# Nanobody mutations against a probable glycine cleavage system H protein

The target is the probable glycine cleavage system H protein of *Candidatus* Methanomassiliicoccus intestinalis.

Target sequence: MADGNEVRDDRYYSKTHEWILIEGDTAKIGMTDYAQEQMSELVYAELPAVGKKYQQGDLFGQVESIKTVAAVNCPADCEVMEINSEIMNDPLIINQSPYDKGWFAVVKIDKPDLSNLLNPEEYRKHIGL

Starting nanobody, numbered sequentially along the chain: QVQLVESGGGLVQAGGSLRLSCAASGYTSSIVVFGWFRQAPGKEREGVAAMNVGNGRALYADSVKGRFTISRDKGKNTVYLQMDSLKPEDTATYYCAARVGWEGFLGGLHWGQGTQVTVSS

Predicted complex (target, then binder):
């Protein structure tokens, strides 16, 4: 039944396979289990710049596997407060734990626009579950 | 600008070994990944091996795991591909590649000119 396409019920998703976990005026951002499985093992993750502001849809980061490079697009307007140095040192953490240890950044948000994001059930439909 | 020059290709019998070298020069400090690709006539170029510059971790295509090893000599800024137990299927032009990264962006690959590897039966 399950084959690595986990979807968590506590966060929002983009159509381009990013997740955002909102807790008040901050959030964590990462890539989904579906996206990491499509990429296979990652060799490198290039993260956003601390202190930089991004708009929804901006290129937020990129990841590289032996096969290809994929964009990680910013899911909501934000300012980067912290990046996850552990995935810079070991990108396989993203493959192993995309929702927990594999987060990309902690960001500051102000009234994020959720209208272009998917709830967990909409995201399940988006990836064919 | 990054320049890459491959060497070490040639003709080898099946079961033999070759070591490819790639000398990198120019603005190399922003390189985040080194890779080796190959392209056989009539086929698409495919990734063979990649190395994360910061931690030295290597990944390989399934077709070469256990036979090929990517390594790096930091003092000469040279990347190697040791190819053991070569098969006729490994016949291709081999390319060294480098990826530059900066603040959320990965650049396009910088390519060498390629070196031919021919594995005879």
């Amino acid at each position: 039944m399950a084959d690595g396409n986990e979807v968590r019920d506590d966060r929002y998703y983009s159509k381009t396979h990013e997740w955002i976990l909102i807790e008040g005026d901050t959030a964590k951002i990462g890539m989904t289990d579906y996206a990491q499985e499509q990429m296979s093992e990652l060799v490198y993750a290039e993260l956003p710049a601390v202190g930089k502001k991004y708009q929804q849809g901006d290129l937020f980061g990129q990841v590289e596997s032996i096969k290809t490079v994929a964009a990680v697009n910013c899911p909501a307007d934000c300012e980067v407060m912290e990046i996850n140095s552990e995935i810079m040192n070991d990108p396989l953490i993203i493959n192993q734990s995309p929702y927990d240890k594999g987060w990309f950044a902690v960001v500051k948000i102000d009234k994020p626009d959720l209208s272009n994001l998917l709830n967990p059930e909409e995201y399940r439909k988006h990836i064919g579950l | 600008q990054v320049q890459l020059v491959e060497s070490g290709g040639g003709l080898v019998q099946a079961g033999g070994s070759l070591r490819l070298s790639c000398a990198a020069s120019g603005y190399t400090s922003s390189i985040v990944v080194f890779g080796w690709f190959r392209q056989a006539p009539g086929k698409e170029r495919e990734g063979v091996a990649a190395m994360n510059v910061g931690n030295g971790r290597a990944l390989y295509a399934d077709s070469v795991k256990g036979r090929f090893t990517i390594s790096r000599d930091k003092g000469k800024n040279t990347v190697y591909l040791q190819m053991d137990s070569l098969k006729p299927e490994d016949t291709a032009t081999y390319y060294c590649a480098a990826r530059v990264g900066w603040e959320g962006f990965l650049g396009g690959l910088h390519w060498g000119q390629g070196t031919q590897v021919t594995v005879s039966s």

All structures and binding changes here are computed, not measured, and reflect how a predictive model rates each variant's interface.

## Glycine 101 to threonine

The nanobody's Gly101, in CDR3, only grazes target Glu46. Threonine is predicted to be neutral, so the starting design remains the running best. The new residue makes no more contact than glycine, while neighbouring Trp102 and Glu103 lose their backbone hydrogen bonds to target Glu46, at no apparent net cost.

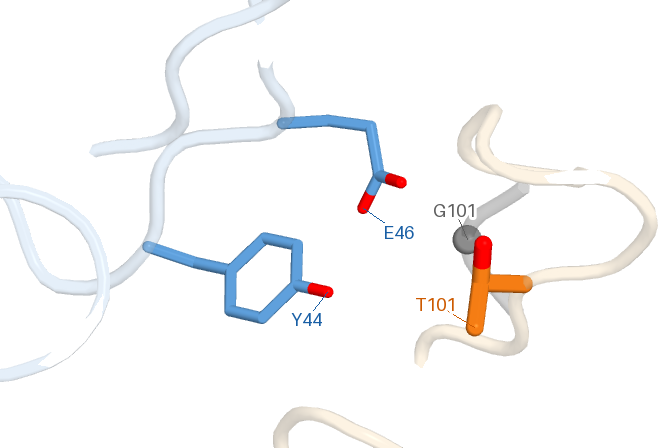
Glycine 101 to threonine near target Tyr44 and Glu46, with the old side chain gray, the new one orange and target residues blue. Only one of the repeated predictions is pictured each time, with dashes for its possible hydrogen bonds; the description keeps to bonds found in a majority of the models.

## Arginine 99 to tyrosine

Arg99 in CDR3 lies against target Glu64 and forms a salt bridge with it. Predicted binding is far weaker with tyrosine, and the mutation is dropped. The model cannot place this mutant reliably. Replacing a flexible cation with a neutral ring probably deprives the glutamate of an important partner.

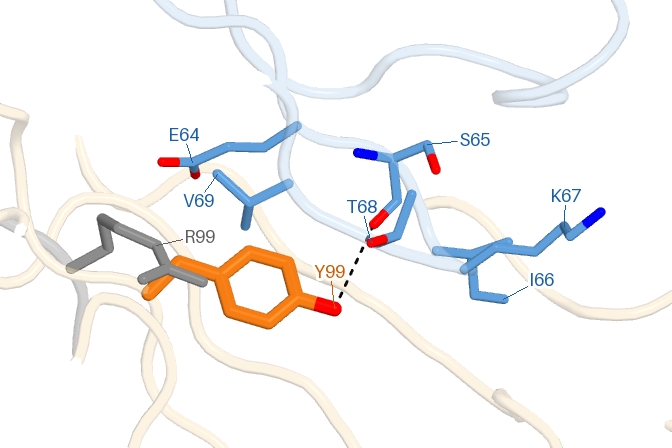
Arginine 99 to tyrosine, with target residues Glu64 through Val69.

## Asparagine 55 to leucine and leucine 106 to tyrosine

In CDR2, Asn55 hydrogen-bonds to the backbone of target Asn89. In CDR3, Leu106 rests on target Tyr44, Glu46 and Gln62, with a backbone hydrogen bond to Gln62. The pair is predicted to be strongly deleterious and yields no dependable complex. A lost polar side chain at 55 or crowding at 106 could be responsible.

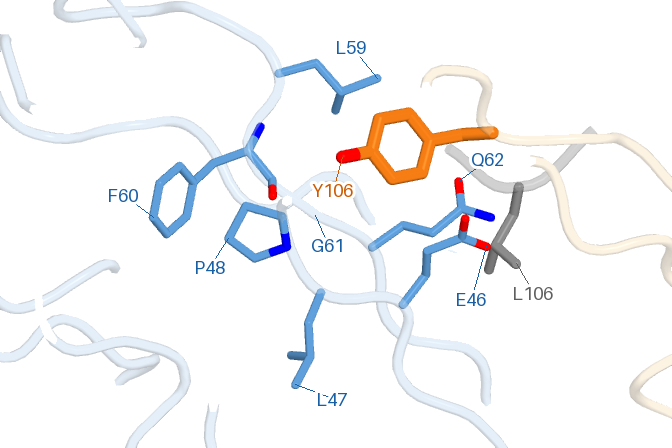
Leucine 106 to tyrosine, with target residues including Glu46, Leu59 and Gln62.

## Glycine 104 to isoleucine

The backbone of CDR3's Gly104 hydrogen-bonds to target Glu46 and Leu47. Isoleucine weakens predicted binding, and glycine stays. Ile104 reaches target Leu59 but loses both bonds, and the adjacent Glu103 lets go of target Glu46 and Ala49. A branched side chain may disfavor the loop shape that glycine allows.

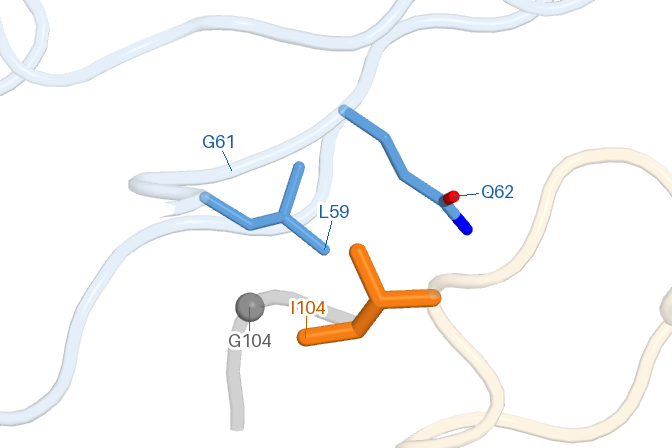
Glycine 104 to isoleucine near target Leu59, Gly61 and Gln62, with the old binder laid onto the new pose.

## Alanine 50 to lysine

Ala50 in CDR2 contacts only target Val43. Lysine is predicted to be beneficial, and this mutant becomes the running best. Lys50 keeps that contact, extends along target Glu64 and Ile66, forms a salt bridge with Glu64 and hydrogen-bonds to the Ser65 backbone. Its long aliphatic stem and charged tip appear to suit this mixed greasy and acidic patch, outweighing the contacts that the nanobody's Val33 loses with target Val43 and Glu64.

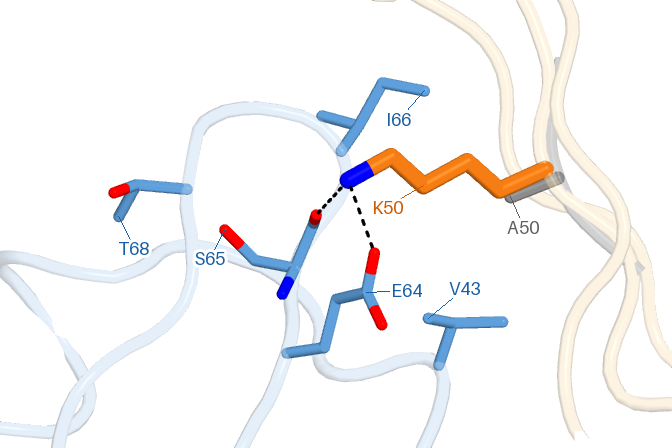
Alanine 50 to lysine, with target Val43, Glu64, Ser65, Ile66 and Thr68.

## Valine 33 to phenylalanine and tryptophan 102 to asparagine

In the running best, CDR1's Val33 sits against target Tyr44, and CDR3's Trp102 just brushes target Glu46. Predicted binding falls sharply, so neither mutation is kept. Phe33 touches target Tyr44 and Glu64, while Asn102 finds no lasting contact. The nanobody's Lys50 and Arg99 both stop packing against Glu64, so the ring may be intruding on them, although its effect is not isolated.

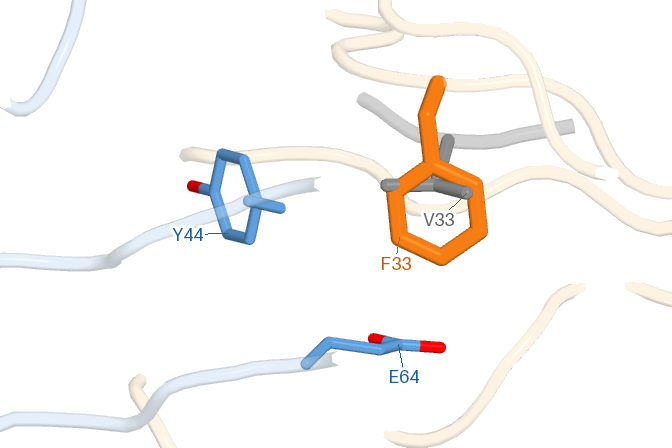
Valine 33 to phenylalanine, with target Tyr44 and Glu64.

## Arginine 57 to tyrosine

Arg57 in CDR2 forms a salt bridge with target Asp90 and leans on target Leu92. With tyrosine, predicted binding is stronger, and the mutation joins Lys50 in the running best. Tyr57 itself only skims target Val43, so its own contacts do not explain the gain. Elsewhere, Trp102 gains a hydrogen bond to target Glu46 and contact with Leu47, and Leu106 reaches target Ala71, suggesting that the nanobody settles differently.

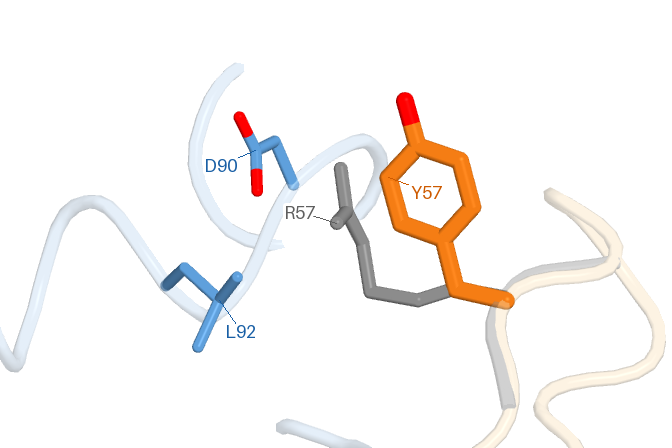
Arginine 57 to tyrosine, with target Asp90 and Leu92.

## Valine 33 to aspartate and leucine 59 to methionine

The nanobody's Val33 contacts target Tyr44, and its Leu59, in CDR2, covers target Glu41, Leu42 and Val43. Together these mutations are predicted to be highly deleterious, and the binding orientation becomes uncertain. Aspartate would put a negative charge near target Glu64, a plausible cause, but methionine may also contribute.

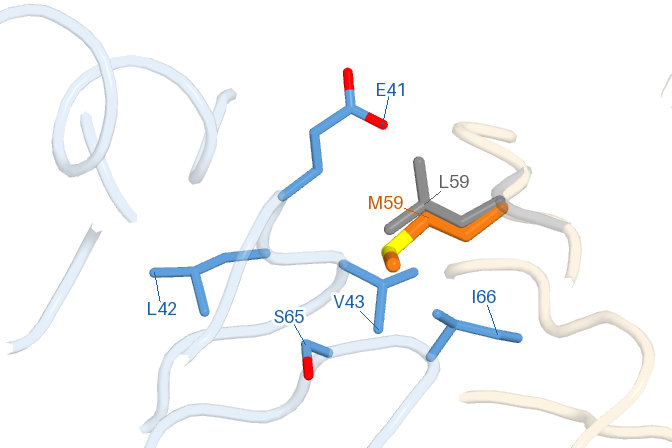
Leucine 59 to methionine, laid onto the earlier design's pose, with target Glu41, Leu42, Val43, Ser65 and Ile66.

## Asparagine 52 to phenylalanine and asparagine 55 to arginine

These CDR2 asparagines hydrogen-bond to the target backbone, Asn52 at Val43 and Asn55 at Asn89. The double mutant has much weaker predicted binding and is discarded. No convincing complex emerges. Compact amides probably fit close to the backbone better than these large replacements, though the two effects cannot be separated.

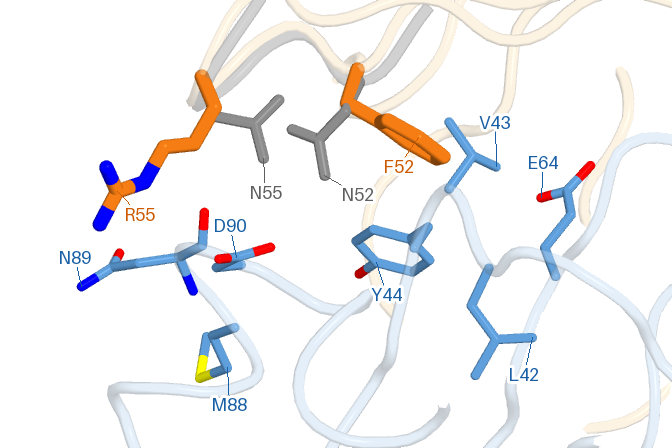
Asparagine 52 to phenylalanine and asparagine 55 to arginine, laid onto the earlier design's pose, with target residues including Val43 and Asn89.

## Arginine 99 to tyrosine, with Lys50 and Tyr57 present

Arg99 still packs against target Glu64 and pairs with its charge, now alongside the nanobody's Lys50. Tyrosine is again predicted to be severely deleterious, with no reliable placement. The second cation at Glu64 apparently cannot compensate for this replacement.

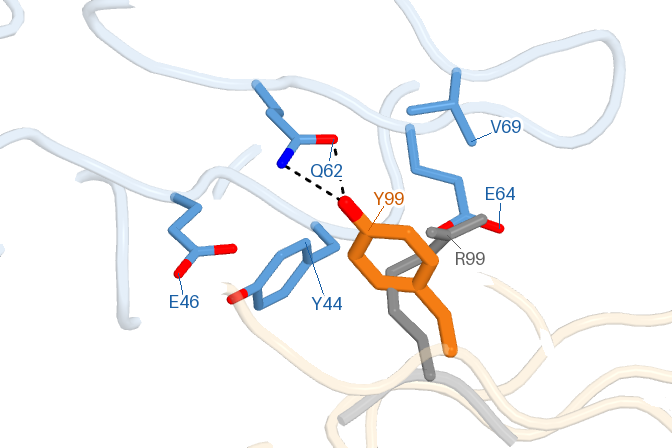
Arginine 99 to tyrosine, with target Tyr44, Glu46, Gln62, Glu64 and Val69.

## Asparagine 52 to tyrosine and tryptophan 102 to phenylalanine

The nanobody's Asn52 bonds to the backbone of target Val43. Its Trp102 now lies along target Glu46, Leu47 and Pro48, hydrogen-bonding to Glu46. Predicted binding drops steeply, and the running best stands. The model finds no trustworthy arrangement. Both mutations remove hydrogen-bonding groups, and this is another poor result for a mutant with a ring at 52.

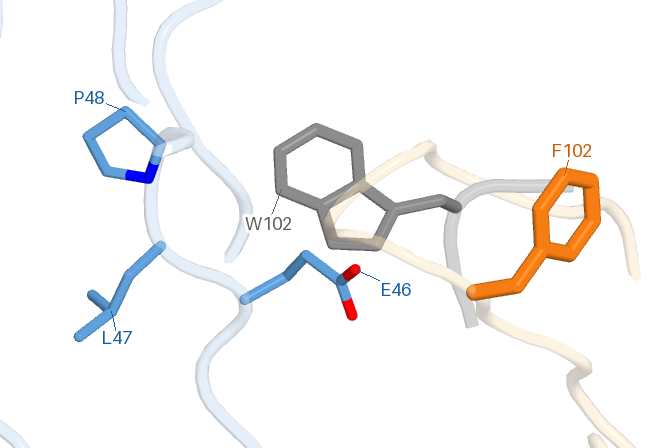
Tryptophan 102 to phenylalanine, laid onto the earlier design's pose, with target Glu46, Leu47 and Pro48.

## Glycine 101 to arginine and tryptophan 102 to phenylalanine

In CDR3, Gly101 lightly touches target Tyr44 and Glu46, while Trp102 holds target Glu46 through Pro48. The combination is predicted to be beneficial, and both mutations enter the running best. Arg101 lies against Glu46 and forms a salt bridge with it, whereas Phe102 has no persistent target contact. The charge pair is the likely source of the gain, but arginine is not tested alone. Since Phe102 is tolerated here, Tyr52 becomes the main suspect in the preceding mutant.

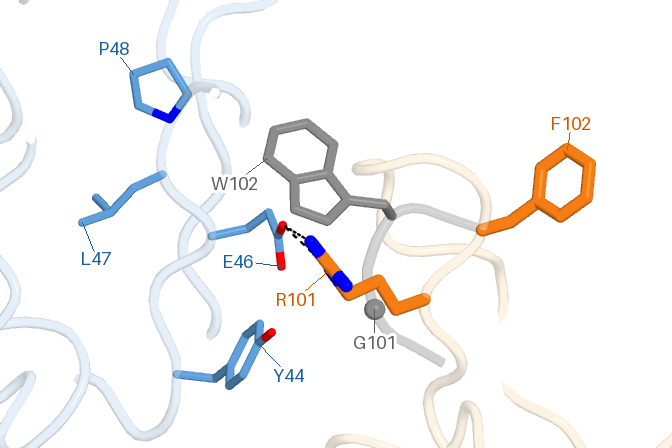
Glycine 101 to arginine and tryptophan 102 to phenylalanine, with target Tyr44, Glu46, Leu47 and Pro48.

## Methionine 51 to isoleucine

Met51 in CDR2 makes only glancing contact with target Val43. Predicted binding is essentially unchanged, and methionine stays. Isoleucine touches Val43 just as lightly, so this side chain probably contributes little to the interface.

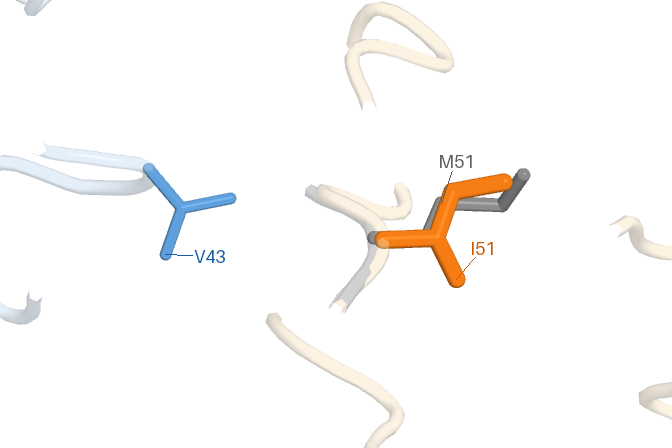
Methionine 51 to isoleucine, with target Val43.

## Arginine 99 to lysine

The nanobody's Arg99 now combines its salt bridge to target Glu64 with packing on target Val69. Lysine is predicted to be deleterious and is not adopted. It keeps the salt bridge but trades Val69 for target Tyr44 and a hydrogen bond to Gln62, while the nanobody's Leu106 loses its own bond to Gln62. Arginine's reach and flat head seem to matter as well as its charge.

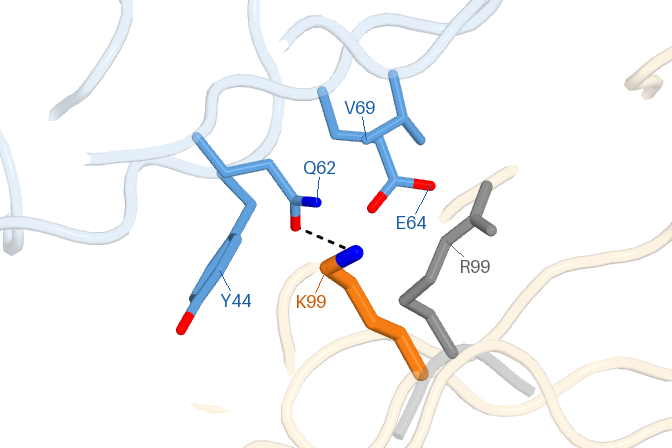
Arginine 99 to lysine, with target Tyr44, Gln62, Glu64 and Val69.

## Lysine 50 to arginine and asparagine 55 to threonine

In CDR2, Lys50 engages target Val43, Glu64, Ser65 and Ile66, and Asn55 bonds to the backbone of target Asn89. Predicted binding is weaker, leaving the running best in place. Arg50 retains the Glu64 salt bridge but no longer packs against that residue, and its backbone partner shifts from Ser65 to Ile66. Thr55 touches Asn89 without the hydrogen bond. Either change could account for the decline.

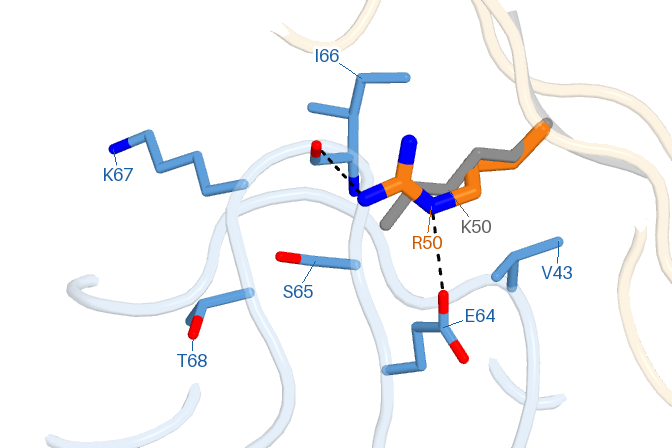
Lysine 50 to arginine, with target Val43 and Glu64 through Thr68.

## Tyrosine 57 to serine

In the running best, CDR2's Tyr57 has come to rest on target Leu92. Serine is predicted to be neutral, and tyrosine is retained. Ser57 merely brushes target Val43, so the ring appears dispensable. The earlier gain at this position may owe more to removing arginine than to adding tyrosine.

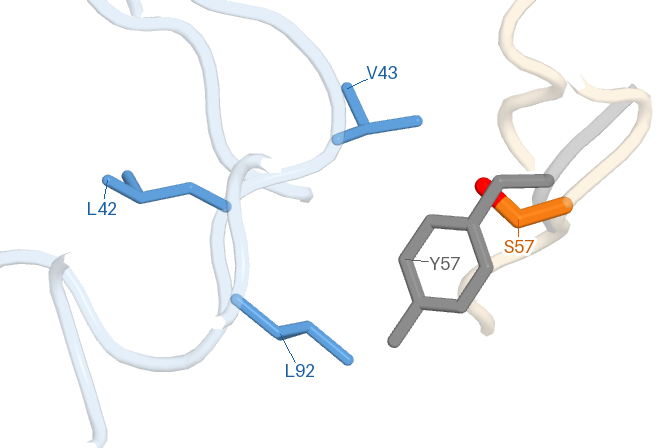
Tyrosine 57 to serine, with target Leu42, Val43 and Leu92.

## Arginine 99 to isoleucine

The nanobody's Arg99 bridges to target Glu64 and contacts Val69. Isoleucine makes predicted binding far weaker and is rejected. It touches Glu64 but cannot pair with its charge, and the nanobody's Leu106 loses contact with target Tyr44. Both uncharged replacements at 99 fare much worse than arginine, while lysine costs less, which points to the salt bridge as the main requirement.

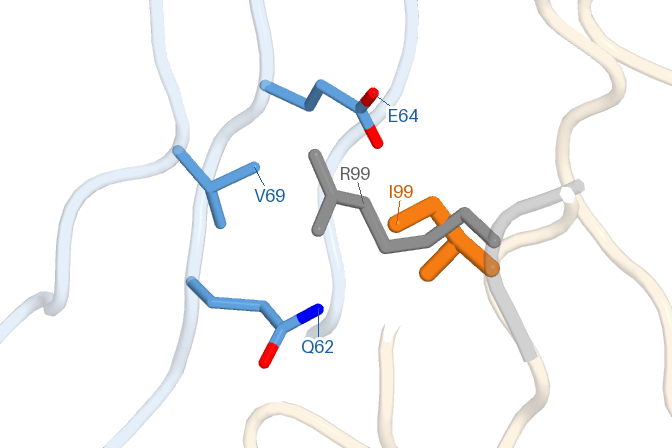
Arginine 99 to isoleucine, with target Gln62, Glu64 and Val69.

## Lysine 50 to arginine

The nanobody's Lys50 lies against target Val43, Glu64 and Ile66, with a salt bridge to Glu64 and a hydrogen bond to the Ser65 backbone. Arginine alone is predicted to be deleterious, so lysine stays. Arg50 keeps the salt bridge and bonds to the backbones of both Ser65 and Ile66, yet loses the packing on Glu64, and the nanobody's Phe105 leaves target Leu59. The broader head probably fits less snugly despite its added hydrogen bond.

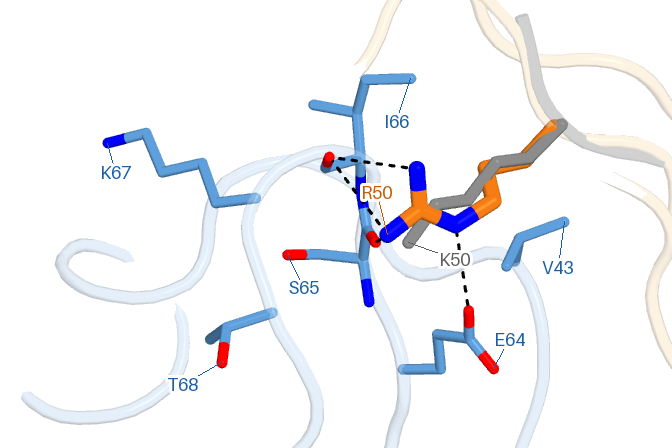
Lysine 50 to arginine, with target Val43, Glu64, Ser65, Ile66, Lys67 and Thr68.

## The resulting design and what the target wants

The overall best carries alanine 50 to lysine, arginine 57 to tyrosine, glycine 101 to arginine and tryptophan 102 to phenylalanine. Its predicted binding is far stronger than the starting design's, and its interface is modelled with confidence.

Final sequence: QVQLVESGGGLVQAGGSLRLSCAASGYTSSIVVFGWFRQAPGKEREGVAKMNVGNGYALYADSVKGRFTISRDKGKNTVYLQMDSLKPEDTATYYCAARVRFEGFLGGLHWGQGTQVTVSS

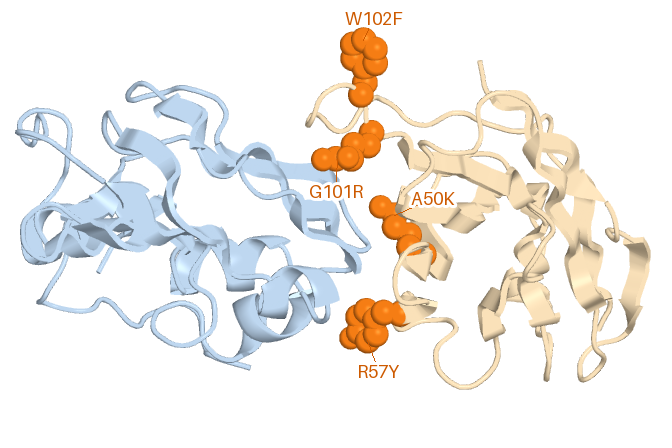
The whole final complex, with the target pale blue, the binder pale orange and side chains that differ from the start as orange spheres.

The predictions favor positive charges fitted to two target glutamates. Glu64 is best served by lysine at nanobody position 50 and arginine at 99, and swapping either for the other cation weakens predicted binding. Target Glu46 pairs with Arg101, introduced together with Phe102. Not every salt bridge is worth keeping, since the design improves on giving up the one to target Asp90.

Around these charges, the favored design keeps the nanobody's Val32, Val33, Leu59 and Leu106 as aliphatic cover for the target stretch from Glu41 to Tyr44, and Phe105 against target Leu59. The nanobody's Asn52 and Asn55 supply compact hydrogen-bonding groups for the target backbone. Its position 51 accepts isoleucine, and 57 accepts tyrosine or serine.

The predictions argue against uncharged residues at nanobody position 99 and isoleucine in place of Gly104. Rings at 52 or 106, a ring or acid at 33, and replacements for Asn55 also look unfavorable, though that evidence comes only from double mutants.